# Side-chain changes in a minibinder against Arabidopsis GNAT10

The starting design was an 86-residue helical minibinder, modelled with mainly its first, third and fifth helices against the chloroplastic GCN5-related N-acetyltransferase 10 (GNAT10) of Arabidopsis thaliana. All structures and binding outcomes here were computed, and none was measured.

Target sequence: CASTESLTSLTQNNAAEIELKYLVSQHGWDVRRLNRDDEDEIRRVSLVQAEAFHIPLALFDDFFFMFFQAEVLSALLYKLKNSPPDRYACLVAEQTSETETLSSSSVVGVVDVTAQTESSVLRYFPGVEEYLYVSGLAVSKSQRRKKMASTLLKACDVLCYLWGFKLLALRAYEDDAAARNLYSNAGYSVVETDPLWTSTWIGRKRRVLMSKRFS

Starting design: DPEAQALAWEALRLLSTGEADMALFKLDEAIKINPENAQVYMHYGLIIMVKGRHDEAVRATERAVEVAPTDPLAKIALEIAKLLKE

This is the structural model for those sequences.
């Protein structure tokens, strides 16, 4: 959990001004918002996301990875430029001991948090008009992944509090037991599974909607 | 067409965060609104190429080259799709 000093510092700042401050520091991991003015950090984030979500090809994989990373970078730049700062955040994780030598190359984990109003989620939560959607959780293969991922998820909780939301939501693939256990341990509960026809009708893997409420 | 363009950017972000299936759905919607967007066909082809649907990837990248014959990325994507189909 976050230290008392870290939480006190964050509650003294409005949401738009916390971009460069750490939201959570625990277990050797510091989590903050991506610095949108740091081009090298943005490229590093795109690499972490591309490595996490790239599906290798049998041939020409190096070329396709480069192309995929370029597309990830373009999409991230577009999202950063076109999203209000209190309705979207890209959260980044770096090792605590390396913050004193600051470099955009130190980022090794990321997660997106986006304010949404989708009826497919809200129908399960009467009286809730908006929620924060957690997506794109990606951690580098070379790091202690469970503790980094849990720290990123804790930072989503902090942002949820700072932005005044009562509900966090995410989706995980039904057959991804490691991800579902991670989210369950972080306090998320299953709300609904995608209808069976989505896996048979359009060839999509079934997902499980999970949520975490705050009072 | 601003609606088709918004769908294309949404699809790209979905792809970037590991939701390739939903990205394909959004790109299909974008094609229906504006069938002359080479970027949309190239992104569609990229995703289905990664999923191993090689016949469809060749068709999508062929369409991208048709729409933007001077785009070297579309041409390269088409050649790779053909080689993977073999």
């Amino acid at each position: 959990c976050a230290s008392t000093e870290s939480l006190t510092s964050l509650t003294q700042n409005n949401a738009a001004e916390i971009e460069l401050k750490y939201l959570v520091s625990q277990h050797g991991w510091d989590v903050r918002r991506l610095n949108r003015d740091d081009e090298d950090e943005i490229r590093r984030v795109s690499l972490v996301q591309a490595e996490a979500f790239h599906i290798p090809l049998a041939l020409f994989d190096d070329f396709f990875f480069m192309f995929f990373q370029a597309e990830v970078l373009s999409a991230l730049l577009y999202k950063l430029k076109n999203s209000p700062p209190d309705r979207y955040a890209c959260l980044v994780a770096e090792q605590t001991s390396e913050t004193e030598t600051l470099s955009s190359s130190s980022v090794v984990g990321v997660v997106d948090v986006t304010a949404q109003t989708e009826s497919s989620v809200l129908r399960y939560f009467p009286g809730v008009e908006e929620y924060l959607y957690v997506s794109g959780l990606a951690v580098s293969k070379s790091q202690r992944r469970k503790k980094m991922a849990s720290t990123l998820l804790k930072a989503c909780d902090v942002l949820c509090y700072l932005w005044g939301f009562k509900l966090l939501a995410l989706r995980a693939y039904e057959d991804d037991a490691a991800a579902r256990n991670l989210y369950s341990n972080a306090g998320y509960s299953v709300v609904e599974t995608d209808p069976l026809w989505t896996s048979t009708w359009i060839g999509r893997k079934r997902r499980v909607l999970m949520s975490k409420r705050f009072s | 067409d601003p609606e088709a363009q918004a769908l294309a950017w949404e699809a790209l972000r979905l792809l970037s965060t590991g939701e390739a299936d939903m990205a394909l759905f959004k790109l299909d919607e974008a094609i229906k609104i504006n069938p002359e967007n080479a970027q949309v066909y190239m992104h569609y082809g990229l995703i289905i190429m990664v999923k191993g649907r090689h016949d469809e990837a060749v068709r999508a990248t062929e369409r991208a080259v048709e729409v933007a014959p001077t785009d070297p990325l579309a041409k390269i994507a088409l050649e790779i799709a053909k080689l993977l189909k073999e």

On binder helix 1, Trp9 lay against the target's Ser74, Ala75 and Tyr78, and Arg13 formed a salt bridge with target Asp112. In the following loop, binder Glu19 paired with target Arg207. Helices 3 and 5 covered a greasier surface, made up of the target's Ile55, Leu57, Leu59 and a run of phenylalanines.

## 1. S16Q+V50A

Predicted binding after S16Q+V50A was far worse than that of the starting design, which remained the baseline. Ser16 on binder helix 1 had rested against target Val72, and Val50 on helix 3 against target Ile55 and Leu57. The variant could not be placed reliably. Glutamine may have crowded the first site, or alanine underfilled the second, but the two effects could not be separated.

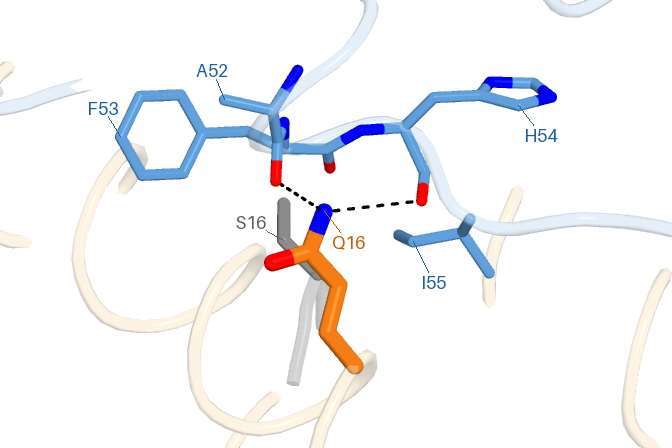
S16Q near target Ala52, Phe53, His54 and Ile55, with the old binder laid onto the new pose, the old side chain gray, the new one orange and target residues blue. Throughout, dashed lines are the polar contacts of just the one model drawn; only those that persist from model to model count as bonds in the text.

## 2. S16N+T17W

Relative to the baseline, S16N+T17W was predicted to strongly disfavor complex formation, and the pair was dropped. These neighbors on binder helix 1 had touched target Val72 and Gly136, respectively. No trustworthy pose emerged once both were enlarged. This stretch of helix may have had little room to spare, though either change could have been responsible.

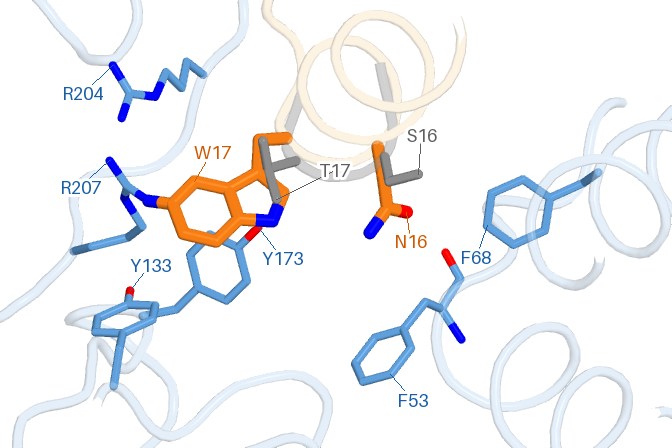
S16N+T17W with the old binder overlaid on the new pose, showing target Phe53, Phe68, Tyr133, Tyr173, Arg204 and Arg207.

## 3. S16G+A20F

Judged against the baseline, the S16G+A20F variant's modelled hold on the target was firmer, and it became the new baseline. Where binder Ser16 had leaned on target Val72, glycine only grazed that residue and the target's Gln49, Phe53 and Phe68. On binder helix 2, Ala20 had made no consistent contact, whereas phenylalanine reached target Phe53 and Ile55. Binder Arg13 also gained a hydrogen bond to target Gln49.

Glycine may have let helix 1 settle closer while the new ring covered hydrophobic surface, but the gain could be assigned only to the pair.

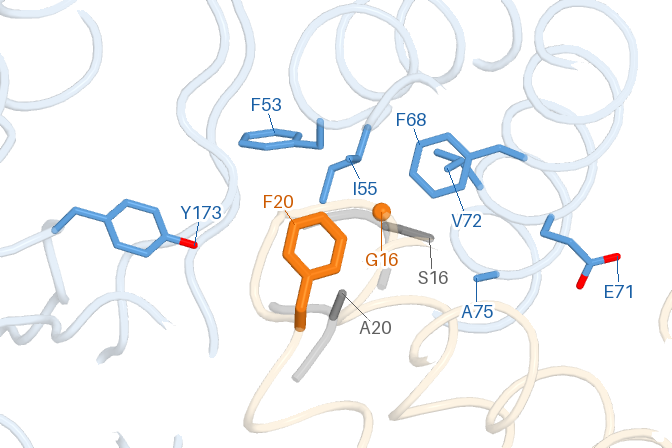
S16G+A20F among target Phe53, Ile55, Phe68, Glu71, Val72, Ala75 and Tyr173.

## 4. D21W

The D21W variant was predicted to bind about as strongly as the baseline and was not kept. Asp21 on binder helix 2 had formed a salt bridge with target Arg204. Tryptophan still touched that arginine and spread across target Trp197, Thr198, Trp201 and Ile202, while binder Lys51 lost contact with Trp201. The added nonpolar packing may simply have balanced what was given up.

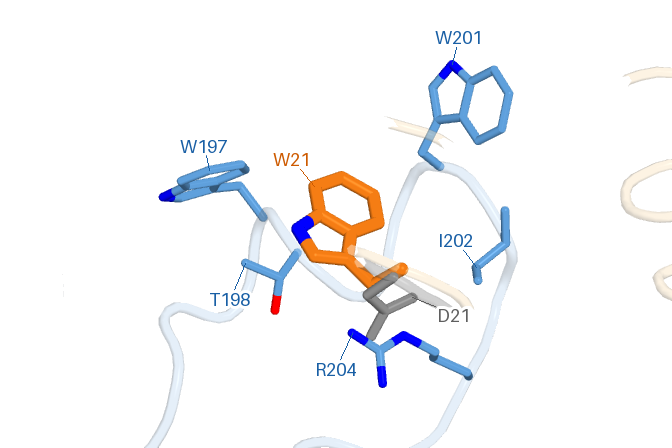
D21W beside target Trp197, Thr198, Trp201, Ile202 and Arg204.

## 5. V50L

With V50L, computed affinity fell sharply, so the baseline stood. Valine on binder helix 3 had sat against target Ile55 and Leu57. Leucine kept Ile55 but met target Phe64 and Phe68 in place of Leu57. Over on helix 1, binder Trp9 lost target Ser74 and Ala75, and binder Arg13 lost its hydrogen bond to target Gln49. The longer branched side chain may have shifted how the whole binder sat.

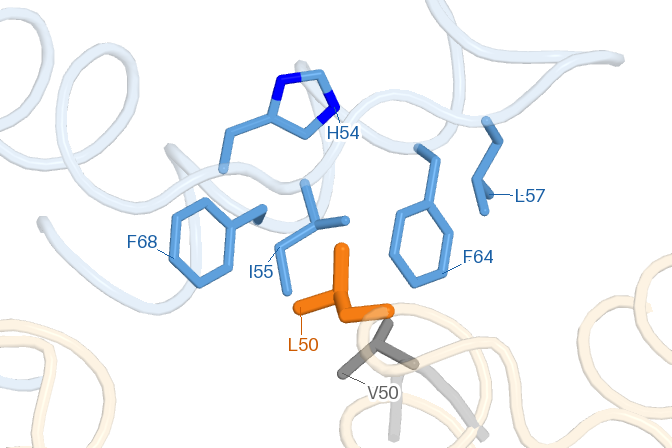
V50L among target His54, Ile55, Leu57, Phe64 and Phe68.

## 6. G16N

Binding after G16N was predicted to be far worse than that of the baseline, and glycine stayed. Binder Gly16 had lightly brushed target Gln49, Phe53, Phe68 and Val72, whereas the asparagine variant had no dependable pose. This time position 16 was changed alone. Together with the first two designs, the result suggested a space too tight for an amide side chain, although it did not show whether glycine itself had improved on serine.

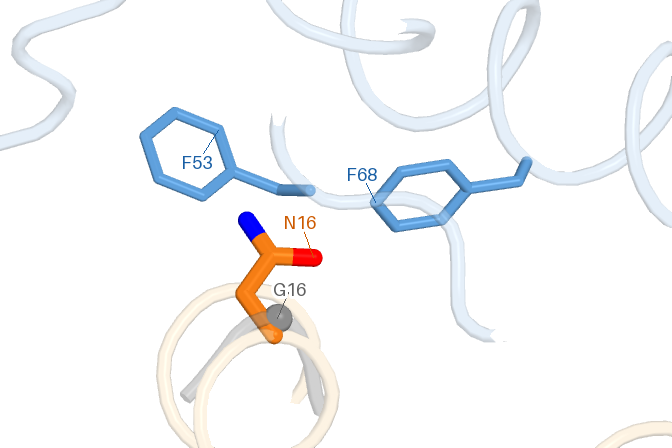
G16N near target Phe53 and Phe68, with the old binder superimposed on the new pose.

## 7. V50Q

Relative to the baseline, V50Q seemed to slightly favor complex formation in the prediction, and it was carried forward. Glutamine at binder position 50 touched target Ile55, where valine had touched both Ile55 and Leu57. Elsewhere, target Glu118 lost both a close approach by the like-charged binder Glu10 and a salt bridge with binder Lys26.

These contacts did not readily explain the small gain. Since glutamine was tolerated, leucine's trouble probably lay in its shape or where it packed, more than in size alone.

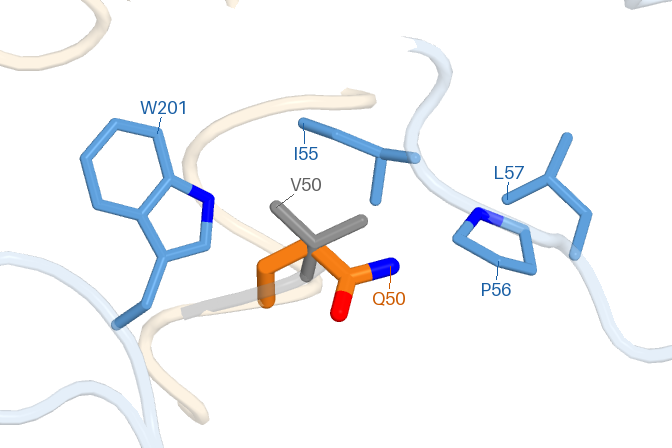
V50Q near target Ile55, Pro56, Leu57 and Trp201, with the old binder laid onto the new pose.

## 8. D21F+K51L

The D21F+K51L variant's predicted hold was slightly firmer than the baseline's, and both changes were kept. Binder Asp21, which in this baseline hydrogen-bonded to target Thr200, gave way to a ring lying against target Trp197, Thr198, Trp201 and Ile202. On binder helix 3, Lys51 had touched target Trp201, while leucine met target Ile202 and Arg204.

Two nonpolar side chains plausibly suited this tryptophan-rich patch better than two charged ones. Neither change could be credited alone, and tryptophan at position 21 had earlier covered much the same surface without benefit.

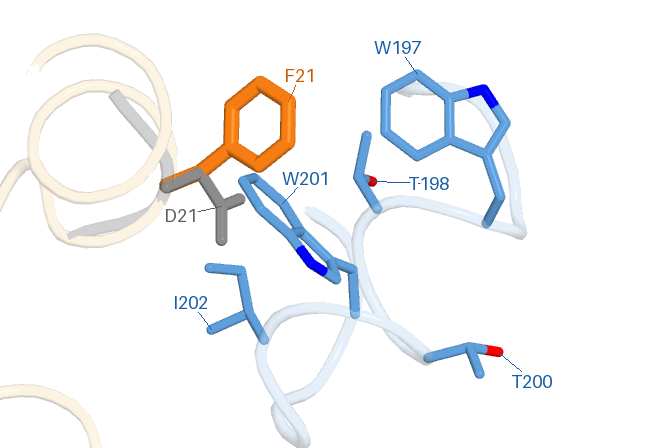
D21F beside target Trp197, Thr198, Thr200, Trp201 and Ile202.

## 9. H43R

The H43R variant was computed to bind more strongly than the baseline, and replaced it. His43 on binder helix 3 had hydrogen-bonded to target Glu71, and arginine made a salt bridge with the same residue. Histidine is mostly uncharged at neutral pH, so a full positive charge probably made a better partner for the carboxylate. The gain came even though binder Leu73 and Ile76 lost contact with target Phe67 and Phe63, respectively.

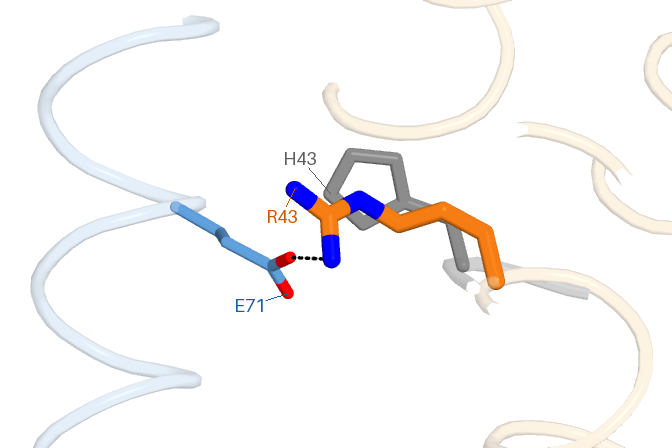
H43R beside target Glu71.

## 10. T61Y

With T61Y, predicted affinity stayed about where it was, and the baseline was unchanged. Thr61 on binder helix 4 had no lasting contact with the target, while tyrosine reached target Phe67. Binder Leu12 gained contacts too, but Trp9 lost target Ser74 and Ala75, and Arg13 lost its bond to target Gln49. The new aromatic packing may have been offset by this rearrangement along helix 1.

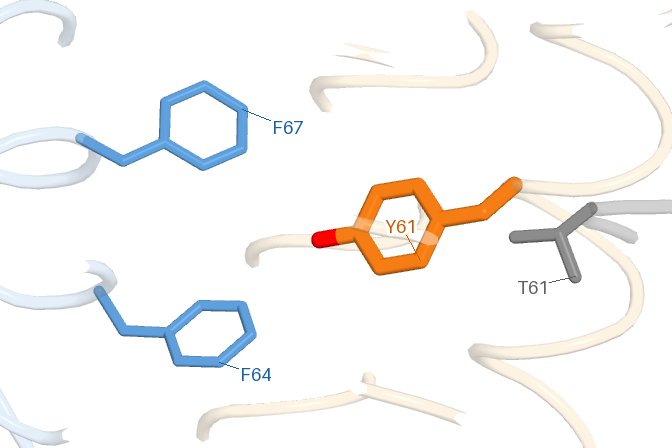
T61Y near target Phe64 and Phe67.

## 11. T17Y

Modelled binding after T17Y was roughly on par with the baseline's, so threonine was retained. Thr17 on binder helix 1 had nestled against target Asp112, Ser135 and Gly136, with a backbone-to-backbone hydrogen bond to Gly136. Tyrosine kept these neighbors but bonded to Asp112 instead. Nearby, binder Glu19 switched its hydrogen bond from target Tyr133 to Tyr173. It looked like an even exchange of polar contacts.

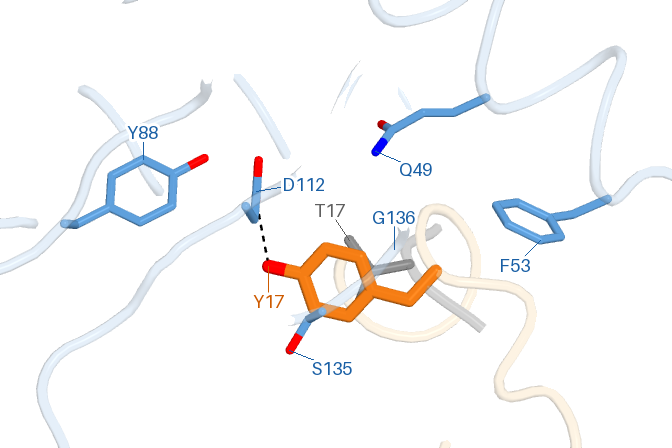
T17Y among target Gln49, Phe53, Tyr88, Asp112, Ser135 and Gly136.

## 12. T61F

Relative to the baseline, T61F was predicted to leave complex formation essentially unaffected, and it was set aside. Unlike binder Thr61, phenylalanine reached target Phe64 and Phe67. As with tyrosine, however, binder Leu12 gained contacts while Trp9 and Arg13 lost some. The similar results suggested that the hydroxyl mattered little and that either ring brought the same trade-off.

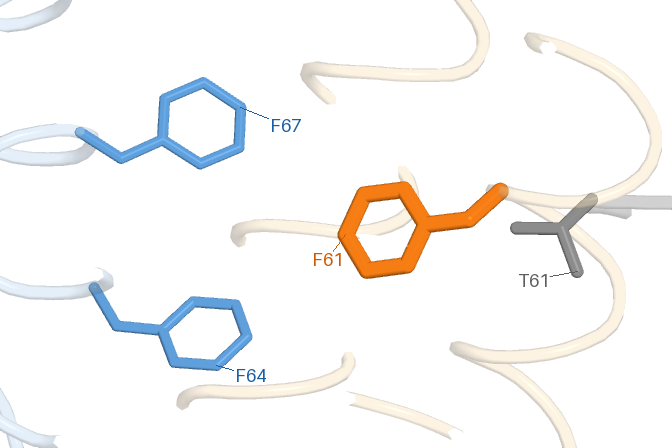
T61F near target Phe64 and Phe67.

## 13. T61D

Judged against the baseline, the T61D variant's computed hold was firmer, and it became the baseline. Neither threonine nor aspartate at this helix 4 position touched the target consistently, and binder Ile80 lost contact with target Phe60, so the contacts did not explain the gain. An effect on the binder's own fold or charge distribution was possible, but remained conjecture.

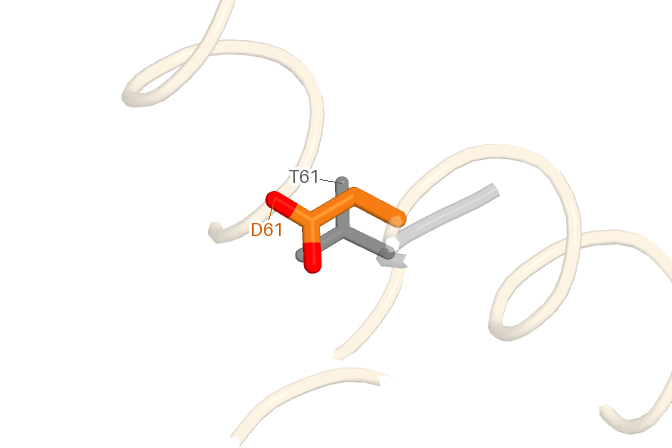
T61D, with no target residue close enough to be drawn.

## 14. E19Y+I48Y

The E19Y+I48Y variant was predicted to bind far less strongly than the baseline and was discarded. In its loop, binder Glu19 had formed a salt bridge with target Arg207 and a hydrogen bond with target Tyr133. Ile48 on binder helix 3 had no regular target contact. The variant's placement was too uncertain to read new contacts from. Losing the carboxylate could have undone a polar anchor, or tyrosine at position 48 could have disturbed the binder's own packing.

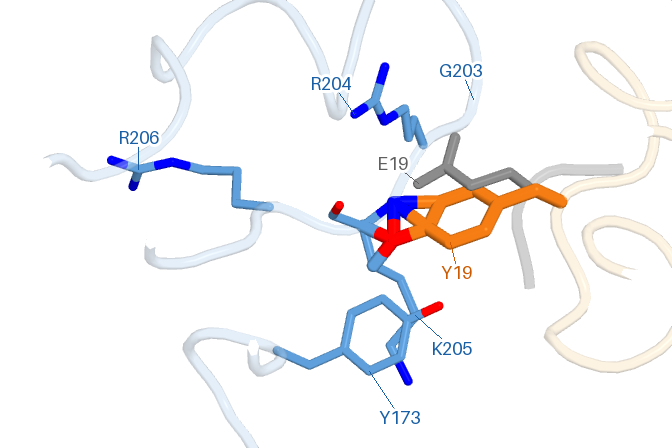
E19Y near target Tyr173, Gly203, Arg204, Lys205 and Arg206, with the old binder overlaid on the new pose.

## The resulting design and the target's preferences

The best design of the series carried S16G+A20F+D21F+H43R+V50Q+K51L+T61D. It was predicted to bind far better than the start, with a confidently modelled interface.

Final design: DPEAQALAWEALRLLGTGEFFMALFKLDEAIKINPENAQVYMRYGLIIMQLGRHDEAVRADERAVEVAPTDPLAKIALEIAKLLKE

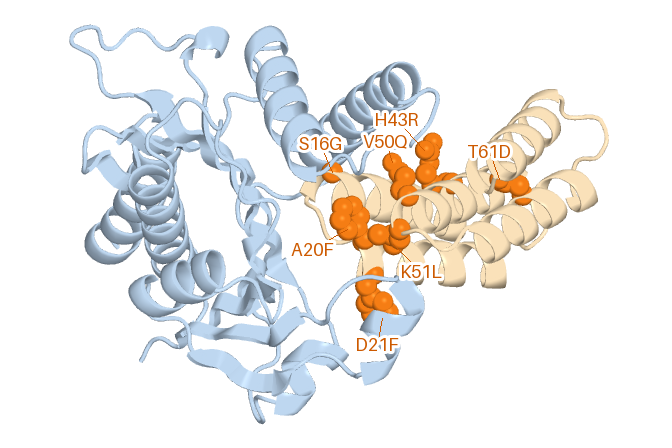
The whole final complex, with the target pale blue, the binder pale orange and the side chains that differ from the start as orange spheres.

The predictions favored nonpolar cover over the target's hydrophobic patches. Binder Phe20, paired with a minimal Gly16, lay on target Phe53 and Ile55. Binder Phe21 and Leu51 together added a little around target Trp201 and Ile202. The binder's unvaried Trp9 lay against target Tyr78, and its Leu46, Ile80 and Leu84 covered target Phe64, Leu57 and Leu59.

They also favored complementary charges, most clearly arginine at binder position 43 opposite target Glu71. Binder Arg13 and Glu19 paired with target Asp112 and Arg207, though neither was tested alone. Binder position 50 slightly preferred glutamine, which in the final model hydrogen-bonded to the backbone of target Ile55. Position 61 preferred aspartate, with no steady contact to account for it.

On these predictions, the binder changes to avoid were an amide side chain at position 16, leucine at 50, and tyrosines at 19 and 48 together. Aromatic rings added singly at 17, 21 or 61 made new contacts but left predicted binding about the same, probably because existing contacts were lost in exchange.